Client: The target is a DUF5666 domain-containing protein: MALYQFKSIISNNIGDSATDVYTVPAAKKSIIIGCSIANITKGNLPAEVKLVKADATEIHLALSTKIKGGTTTDFLAGKKLVMEAGDKINITGKVANGLDCVLSVLEDVD

The starting nanobody, numbered sequentially, is: QVQLVESGGGLVQAGGSLRLSCAASGSDYEPFQMGWYRQAPGKQRELVATIVLDLLIDYADSVKGRFTISRDNAKNTVYLQMNSLKPEDTAVYYCRHSTIEYGEQADYWGQGTQVTVSS

The predicted pose of the binder on its target:
């Protein structure tokens, strides 16, 4: 019987290389209820945010969203994202170590 | 502080039905998960039914097809419709709400309501 638990998934110092910050565990589902990305530099930075399906299909949640220096932006805009086993959240910034990310996740822990 | 109050328990004959209610007090209260648990004498508390974000509903195998969980978001109330009751369903039934407060999960429990199913 499935029971969901709240988890924070933390990824710091995301740079200009595409980074998988979360992968849904095998045989499980997850619901992403928040995706906060902070720009930890002084200048404005764009962020690319993708849902990558287990079959490698890529869906952009953000292509190139500017985050003001020193601020945080929510990339789900209050929506919920149901993810299947093997699905990933992938983030790319434009500078080394420019972004921090917190995912708020309800994960099946059965 | 959130308070959960169960109601609707009682004595019923096997094959009968009961509807449990669990009302939550408080404004700005938004649980992500609501559920019903039960505890029979001498046994551990077990999960009976859950509803997550109005999207995912699950049941213990022993109650599938007989019990139905539902919610009324306007009243912050969760229900358990129990049909085709059996003596083995006799237990104290508890509701549980899970919320996120200050970035952490917080769980709230009701005081319980007795359900007794006679043969």
């Amino acid at each position: 019987m499935a029971l969901y638990q709240f988890k924070s998934i933390i990824s710091n110092n995301i740079g200009d290389s595409a980074t998988d910050v979360y992968t849904v565990p095998a045989a499980k589902k997850s619901i992403i209820i928040g995706c906060s990305i902070a720009n930890i530099t002084k200048g404005n930075l764009p962020a690319e945010v993708k849902l990558v399906k287990a079959d490698a299909t890529e869906i952009h949640l953000a292509l190139s969203t500017k985050i003001k220096g020193g601020t945080t932006t929510d990339f789900l805009a209050g929506k919920k994202l149901v993810m299947e086993a093997g699905d990933k959240i992938n983030i790319t910034g434009k500078v080394a170590n420019g972004l921090d990310c917190v995912l708020s996740v309800l994960e099946d822990v059965d | 502080q959130v308070q959960l109050v169960e109601s609707g328990g009682g004595l019923v004959q096997a094959g009968g039905s009961l509807r449990l209610s669990c009302a939550a007090s408080g404004s700005d209260y938004e649980p992500f998960q609501m559920g019903w648990y039960r505890q029979a004498p001498g046994k551990q508390r077990e999960l009976v039914a859950t509803i997550v974000l109005d999207l995912l509903i699950d049941y213990a195998d022993s109650v599938k097809g007989r019990f139905t969980i539902s919610r009324d978001n306007a009243k912050n109330t969760v229900y358990l419709q129990m049909n085709s009751l059996k003596p083995e369903d006799t237990a104290v039934y508890y509701c549980r709400h899970s919320t996120i407060e200050y970035g952490e999960q917080a769980d709230y429990w009701g005081q319980g309501t007795q359900v007794t199913v006679s043969s």

Consultant: Every structure and outcome here is a computed prediction, not a measurement.

Client: The first trial edits the binder with Y59→R. Is that a downgrade?

Consultant: Yes, a large predicted downgrade. Y59, in CDR2, only grazes target M1, yet with arginine the binder has no reliable pose. So faint a contact does not explain the loss.

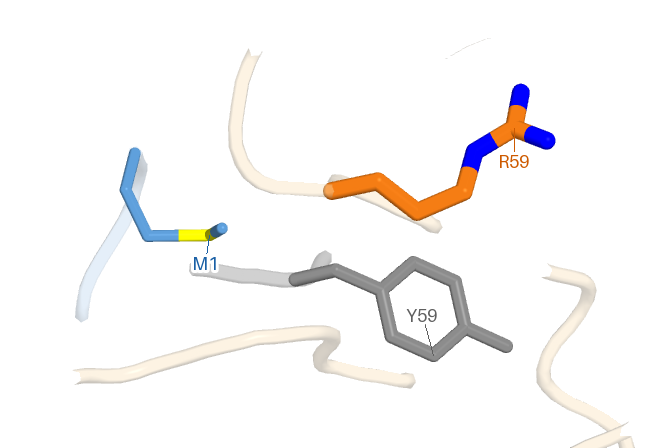
Y59→R beside target M1, with the old side chain gray, the new one orange and target residues blue. Each close-up shows one of several predicted models, with close polar atoms joined by dashes; the description keeps to bonds found in a majority of the models.

Client: With Q33→W instead, would the binder hold the target more firmly?

Consultant: No, it is predicted to hold far less firmly. Q33, in CDR1, hydrogen-bonds to the backbone of target Y4, whereas the tryptophan variant cannot be placed with confidence. A bulky ring probably cannot reproduce the slim amide's approach to that strand.

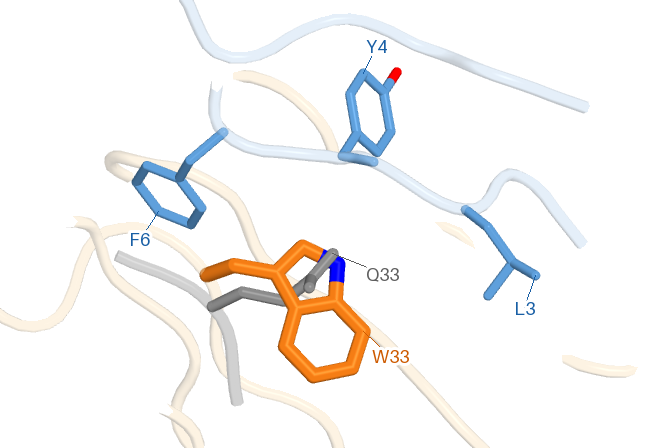
Q33→W with target L3, Y4 and F6.

Client: Does Y59→T make the association less stable?

Consultant: Yes, much less stable in the prediction. A light touch on target M1 gives way to an uncertain pose, again with no clear cause in the contacts. The starting design remains the baseline.

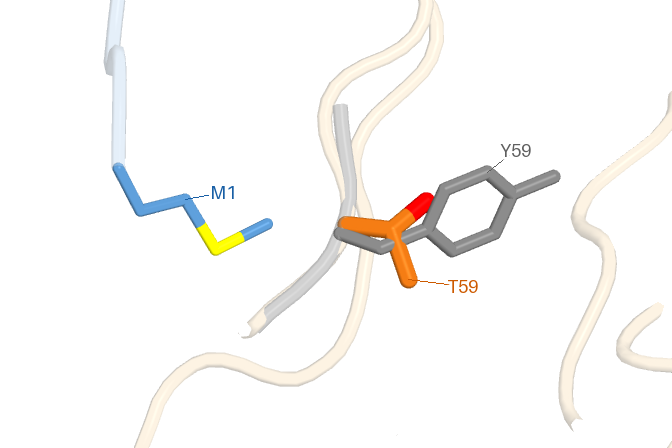
Y59→T near target M1, with the variant laid onto the earlier pose.

Client: Should F32→L be considered a step down?

Consultant: Yes, a steep one, as modelled. F32, in CDR1, rests against target F6 and L106, and no convincing pose emerges with leucine. Both side chains are hydrophobic, so the ring's size and flat face may be what this patch needs.

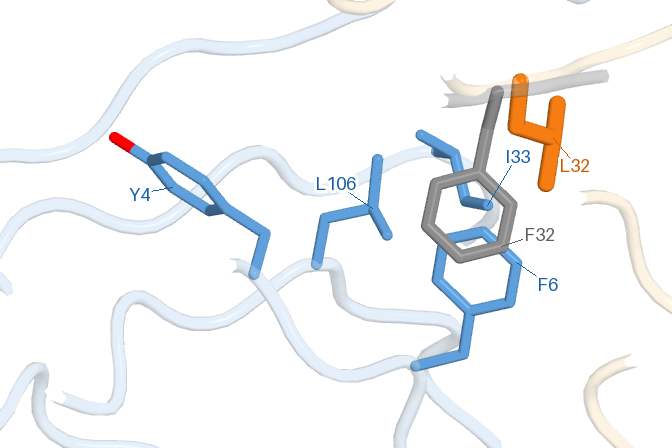
F32→L with target Y4, F6, I33 and L106.

Client: Would M34→V give a firmer hold?

Consultant: Yes, a firmer predicted hold, and it becomes the baseline. Neither side chain at this CDR1 position keeps a contact with the target, but neighboring Q33 now packs against target L3. The effect looks indirect, perhaps because the shorter, branched valine changes how the loop sits.

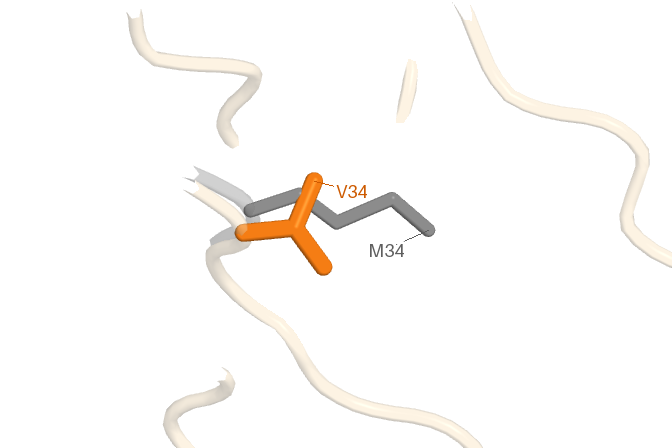
M34→V, with no target residue close enough to be drawn.

Client: With V34 in place, does F32→L destabilize the association?

Consultant: Yes, the computed association is far less stable. Replacing the ring that lies against target F6 and L106 again leaves no dependable pose, so the preference holds with either residue at binder position 34.

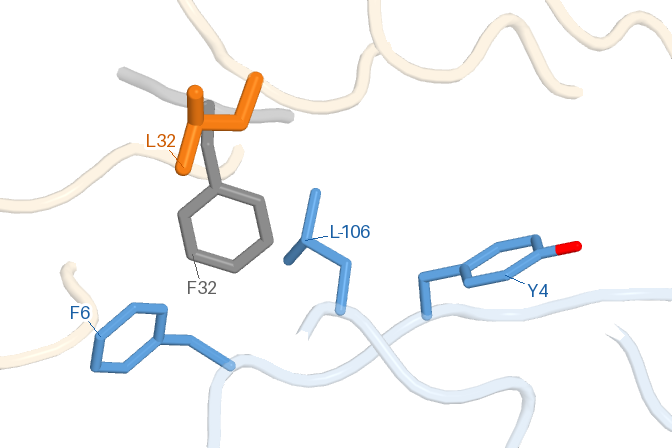
F32→L with target Y4, F6 and L106.

Client: Is V34→M/T99→V a downgrade from the baseline?

Consultant: Yes, a large one in the prediction, and the pose shifts. The restored methionine brushes target M1, while position 99, in CDR3, has no lasting contact before or after.

Binder L47 loses target M1 and L3, and binder D58 stops packing against M1. In exchange, binder Y37 reaches M1, L55 reaches target I31, and Q33 hydrogen-bonds to the backbone of target A2. These gains apparently do not compensate, though neither edit alone can be blamed.

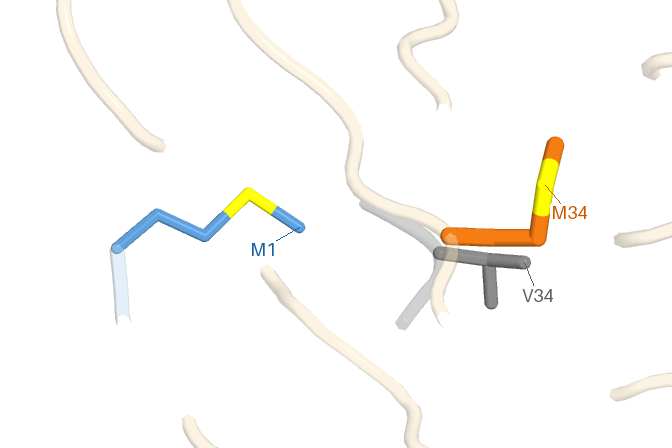
V34→M near target M1, with the old binder laid onto the new pose.

Client: Would L53→I/I100→R hold on more tightly?

Consultant: No, the expected hold is much weaker. L53, in CDR2, contacts target I31, K80 and L106, and I100, in CDR3, contacts target F6. The variant has no trustworthy pose. A charge on a hydrophobic patch could be costly, as could altered branching at position 53, but this trial cannot separate them.

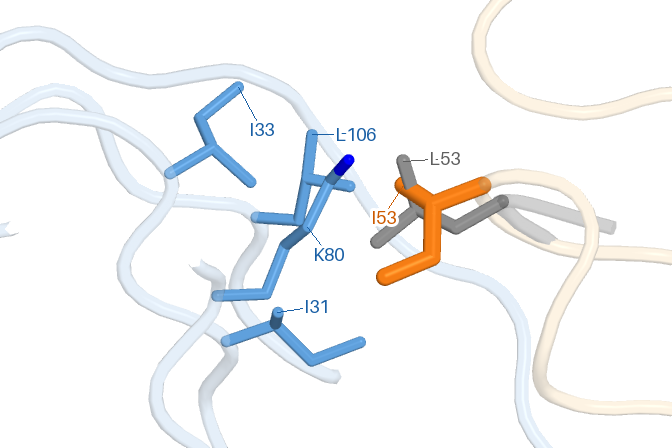
L53→I with target I31, I33, K80 and L106.

Client: Does G103→N make the complex less stable?

Consultant: No, it is predicted to be more stable, and N103 joins V34 in the baseline. Glycine at this CDR3 position hardly reaches target F6. Asparagine packs against that ring and hydrogen-bonds to target S8, so a small amide seems suited to the spot where hydrophobic surface meets a hydroxyl.

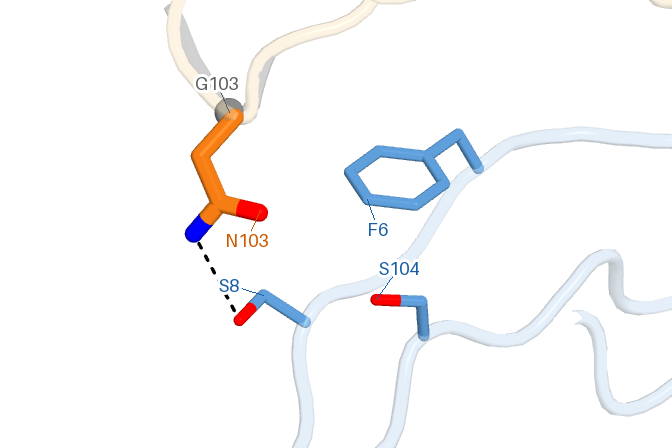
G103→N with target F6, S8 and S104.

Client: Should we count I100→F as a downgrade?

Consultant: Yes, a severe predicted downgrade. Isoleucine contacts target F6, while phenylalanine also reaches target I33 and L106. The wider contact does not explain the result. The ring may crowd a patch that binder F32 and L53 already occupy.

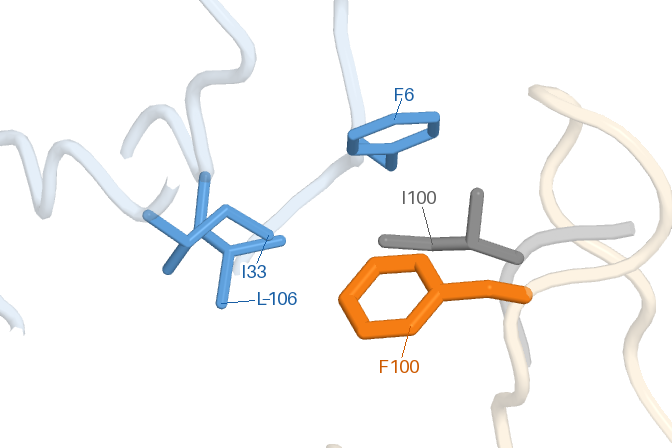
I100→F with target F6, I33 and L106.

Client: Would the grip be firmer with Q105→Y?

Consultant: No, the modelled grip is far weaker. Q105, in CDR3, lies against target Q5 and hydrogen-bonds to the backbone of target F6. With tyrosine, the binder's placement becomes uncertain. As at binder position 33, a rigid ring seems a poor substitute for a glutamine that reaches the target's backbone.

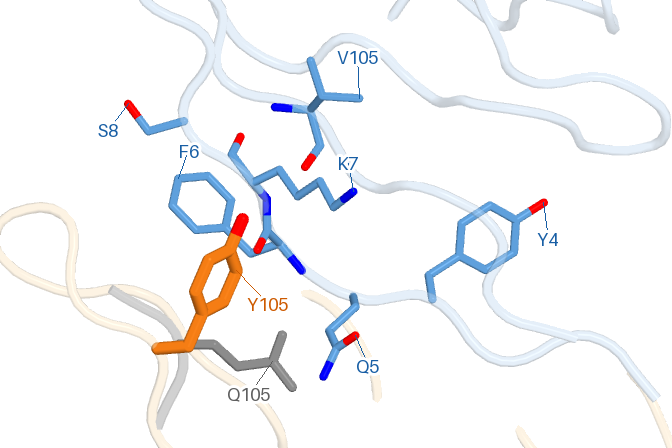
Q105→Y laid onto the earlier pose, with target residues including Q5, F6 and K7.

Client: Does L56→F/I57→T weaken the association?

Consultant: No, the predicted association is more stable, and both CDR2 edits enter the baseline. L56 contacts only target Y4, whereas F56 spans target Y4, I31 and V82. Binder L55 also gains contact with I31. Position 57 has no steady contact either way. Fuller coverage of this hydrophobic patch is a plausible reason, but T57 could contribute indirectly.

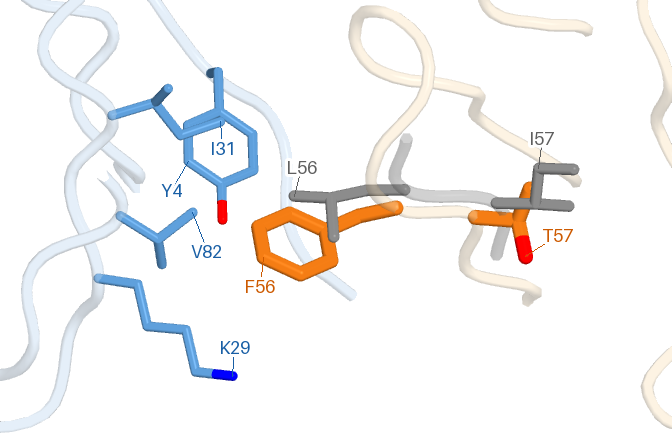
L56→F/I57→T with target Y4, K29, I31 and V82.

Client: Is L53→F/Y59→S a step backward?

Consultant: No, essentially a lateral move in the prediction, so the baseline stays. F53 keeps target K80 and L106 and trades target I31 for I33. S59, like the tyrosine, only skims target M1. Binder F32 gains target Y4, while N103 loses its hydrogen bond to target S8. The gains and losses may roughly cancel.

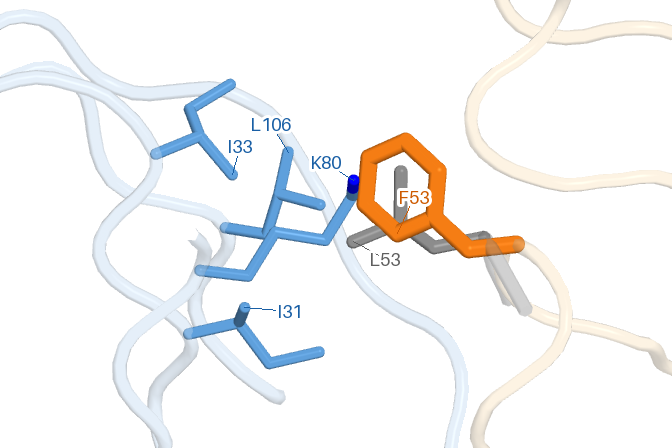
L53→F with target I31, I33, K80 and L106.

Client: Would L55→W hold the target more firmly?

Consultant: No, less firmly, as computed. Leucine at this CDR2 position sits against target I31, while tryptophan lies against target K80 and V82 instead. Binder F32 gains target Y4, but the compact contact with I31 may be worth more than the replacements.

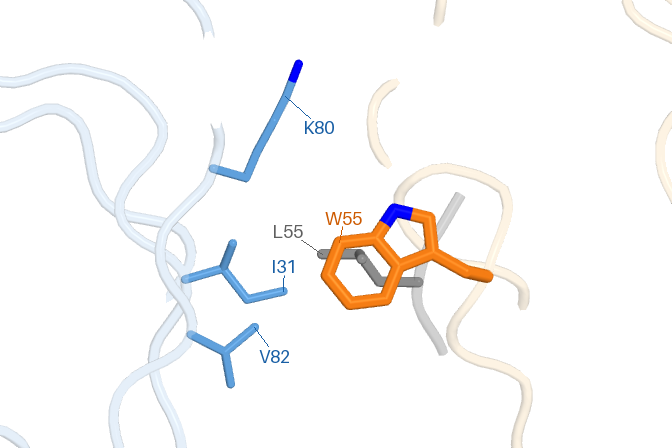
L55→W with target I31, K80 and V82.

Client: Does V52→I/D58→R make the association less stable?

Consultant: Yes, predicted stability falls sharply. In CDR2, I52 keeps valine's contact with target Y4 but loses target I31. D58 packs against target M1 and hydrogen-bonds to the backbone of target A2. R58 merely packs against A2 and brings its positive charge near target K29. Repulsion and the lost bond are likely costs, though the edit at 52 may share responsibility.

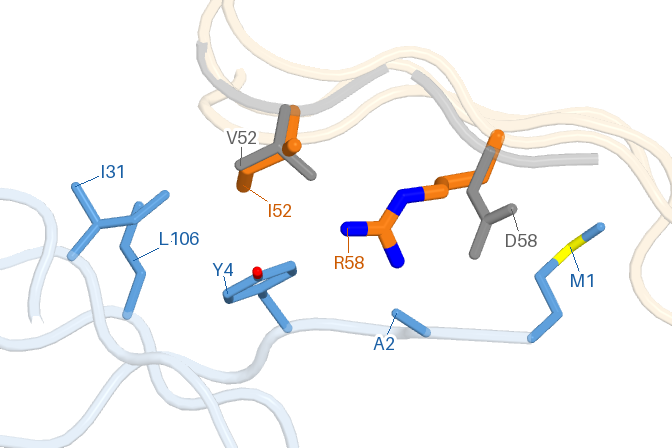
V52→I/D58→R with target M1, A2, Y4, I31 and L106.

Client: Does Y59→V count as a downgrade?

Consultant: No, it is predicted to be about level, and the baseline keeps Y59. Both residues only graze target M1, although binder D58 loses its hydrogen bond to target A2. Valine is tolerated here, while similarly sized threonine is very costly in the starting design. The intervening edits may matter, but the contacts do not settle it.

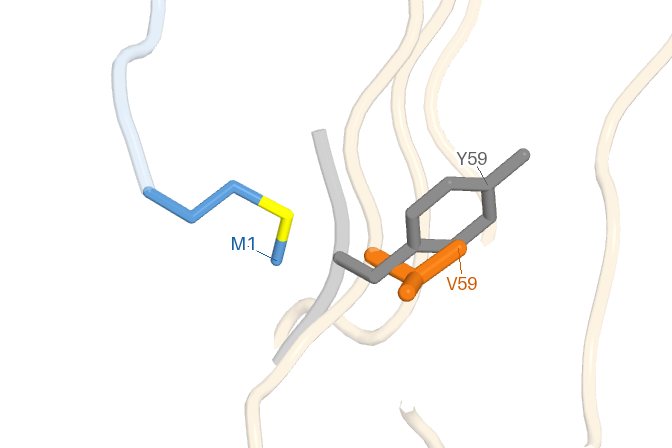
Y59→V beside target M1.

Client: Would F56→K tighten the hold?

Consultant: No, it loosens the predicted hold. The ring's contacts with target Y4, I31 and V82 vanish, and lysine finds no lasting partner, although binder Q105 gains packing against target F6. A flexible, charged side chain probably favors water over this hydrophobic patch.

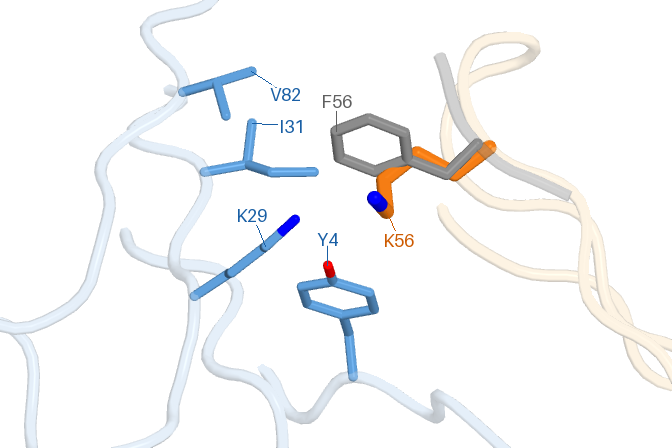
F56→K with target Y4, K29, I31 and V82.

Client: Does F32→L/Q33→L destabilize the complex?

Consultant: Yes, the modelled complex is far less stable. L32 keeps target F6 but exchanges target Q5 and L106 for I33. L33 still touches target Y4 but loses target L3 and the backbone hydrogen bond, which a leucine side chain cannot form.

Elsewhere, binder L53, L55 and N103 lose their packing against target L106, I31 and F6, respectively. Binder D58 gains packing against target A2, as do binder S98 and Q105 against F6. The earlier single edits suggest that both substitutions could hurt.

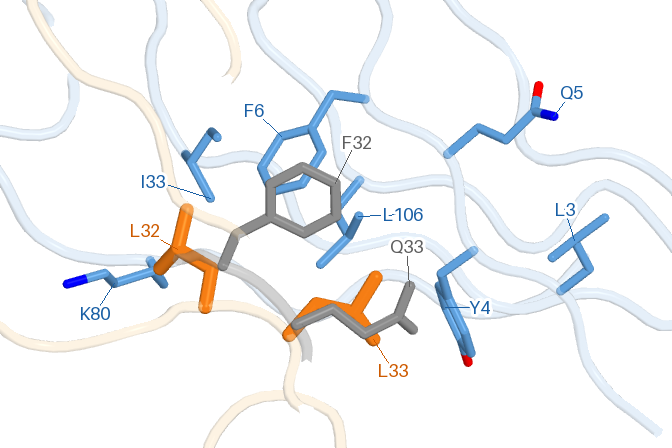
F32→L/Q33→L with target residues including L3, Y4, F6 and L106.

Client: Which design comes out best overall?

Consultant: The one carrying M34→V/L56→F/I57→T/G103→N. It is predicted to be far better than the start, with a confidently modelled interface.

Its sequence is: QVQLVESGGGLVQAGGSLRLSCAASGSDYEPFQVGWYRQAPGKQRELVATIVLDLFTDYADSVKGRFTISRDNAKNTVYLQMNSLKPEDTAVYYCRHSTIEYNEQADYWGQGTQVTVSS

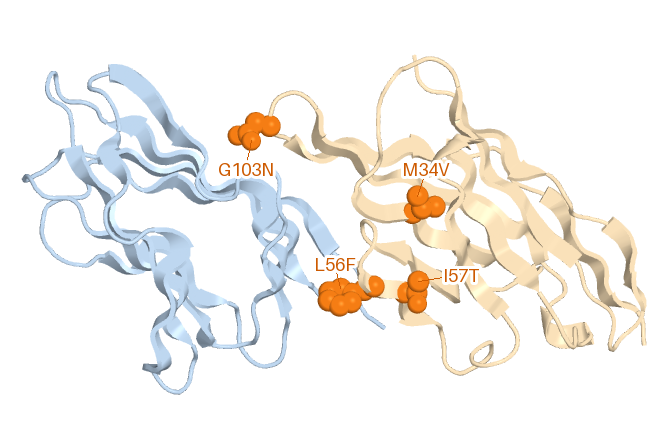
The whole final complex, with the target pale blue, the binder pale orange and side chains that differ from the start as orange spheres.

Client: What does this target want from a binder?

Consultant: The predictions favor hydrophobic side chains of the right size across its strands. Aromatic rings suit binder position 32, against target F6 and L106, and position 56, against target Y4, I31 and V82. Aliphatic V52, L53, L55 and I100 fill in around them, though phenylalanine at 53 is tolerated in one paired edit.

They also favor slim polar side chains: Q33 and Q105 bonding to the backbone of target Y4 and F6, and N103 reaching target S8. Binder L47, T50 and D58 meet the target's N-terminal loop, while V34 appears to help indirectly.

The predictions argue against leucine at binder position 32, large rings at 33, 55, 100 or 105, and lysine at 56. Arginine at 58 or 100 is suspect, though seen only in paired edits. Position 59 is best left as tyrosine, since no replacement tried brings a predicted gain and some are very costly.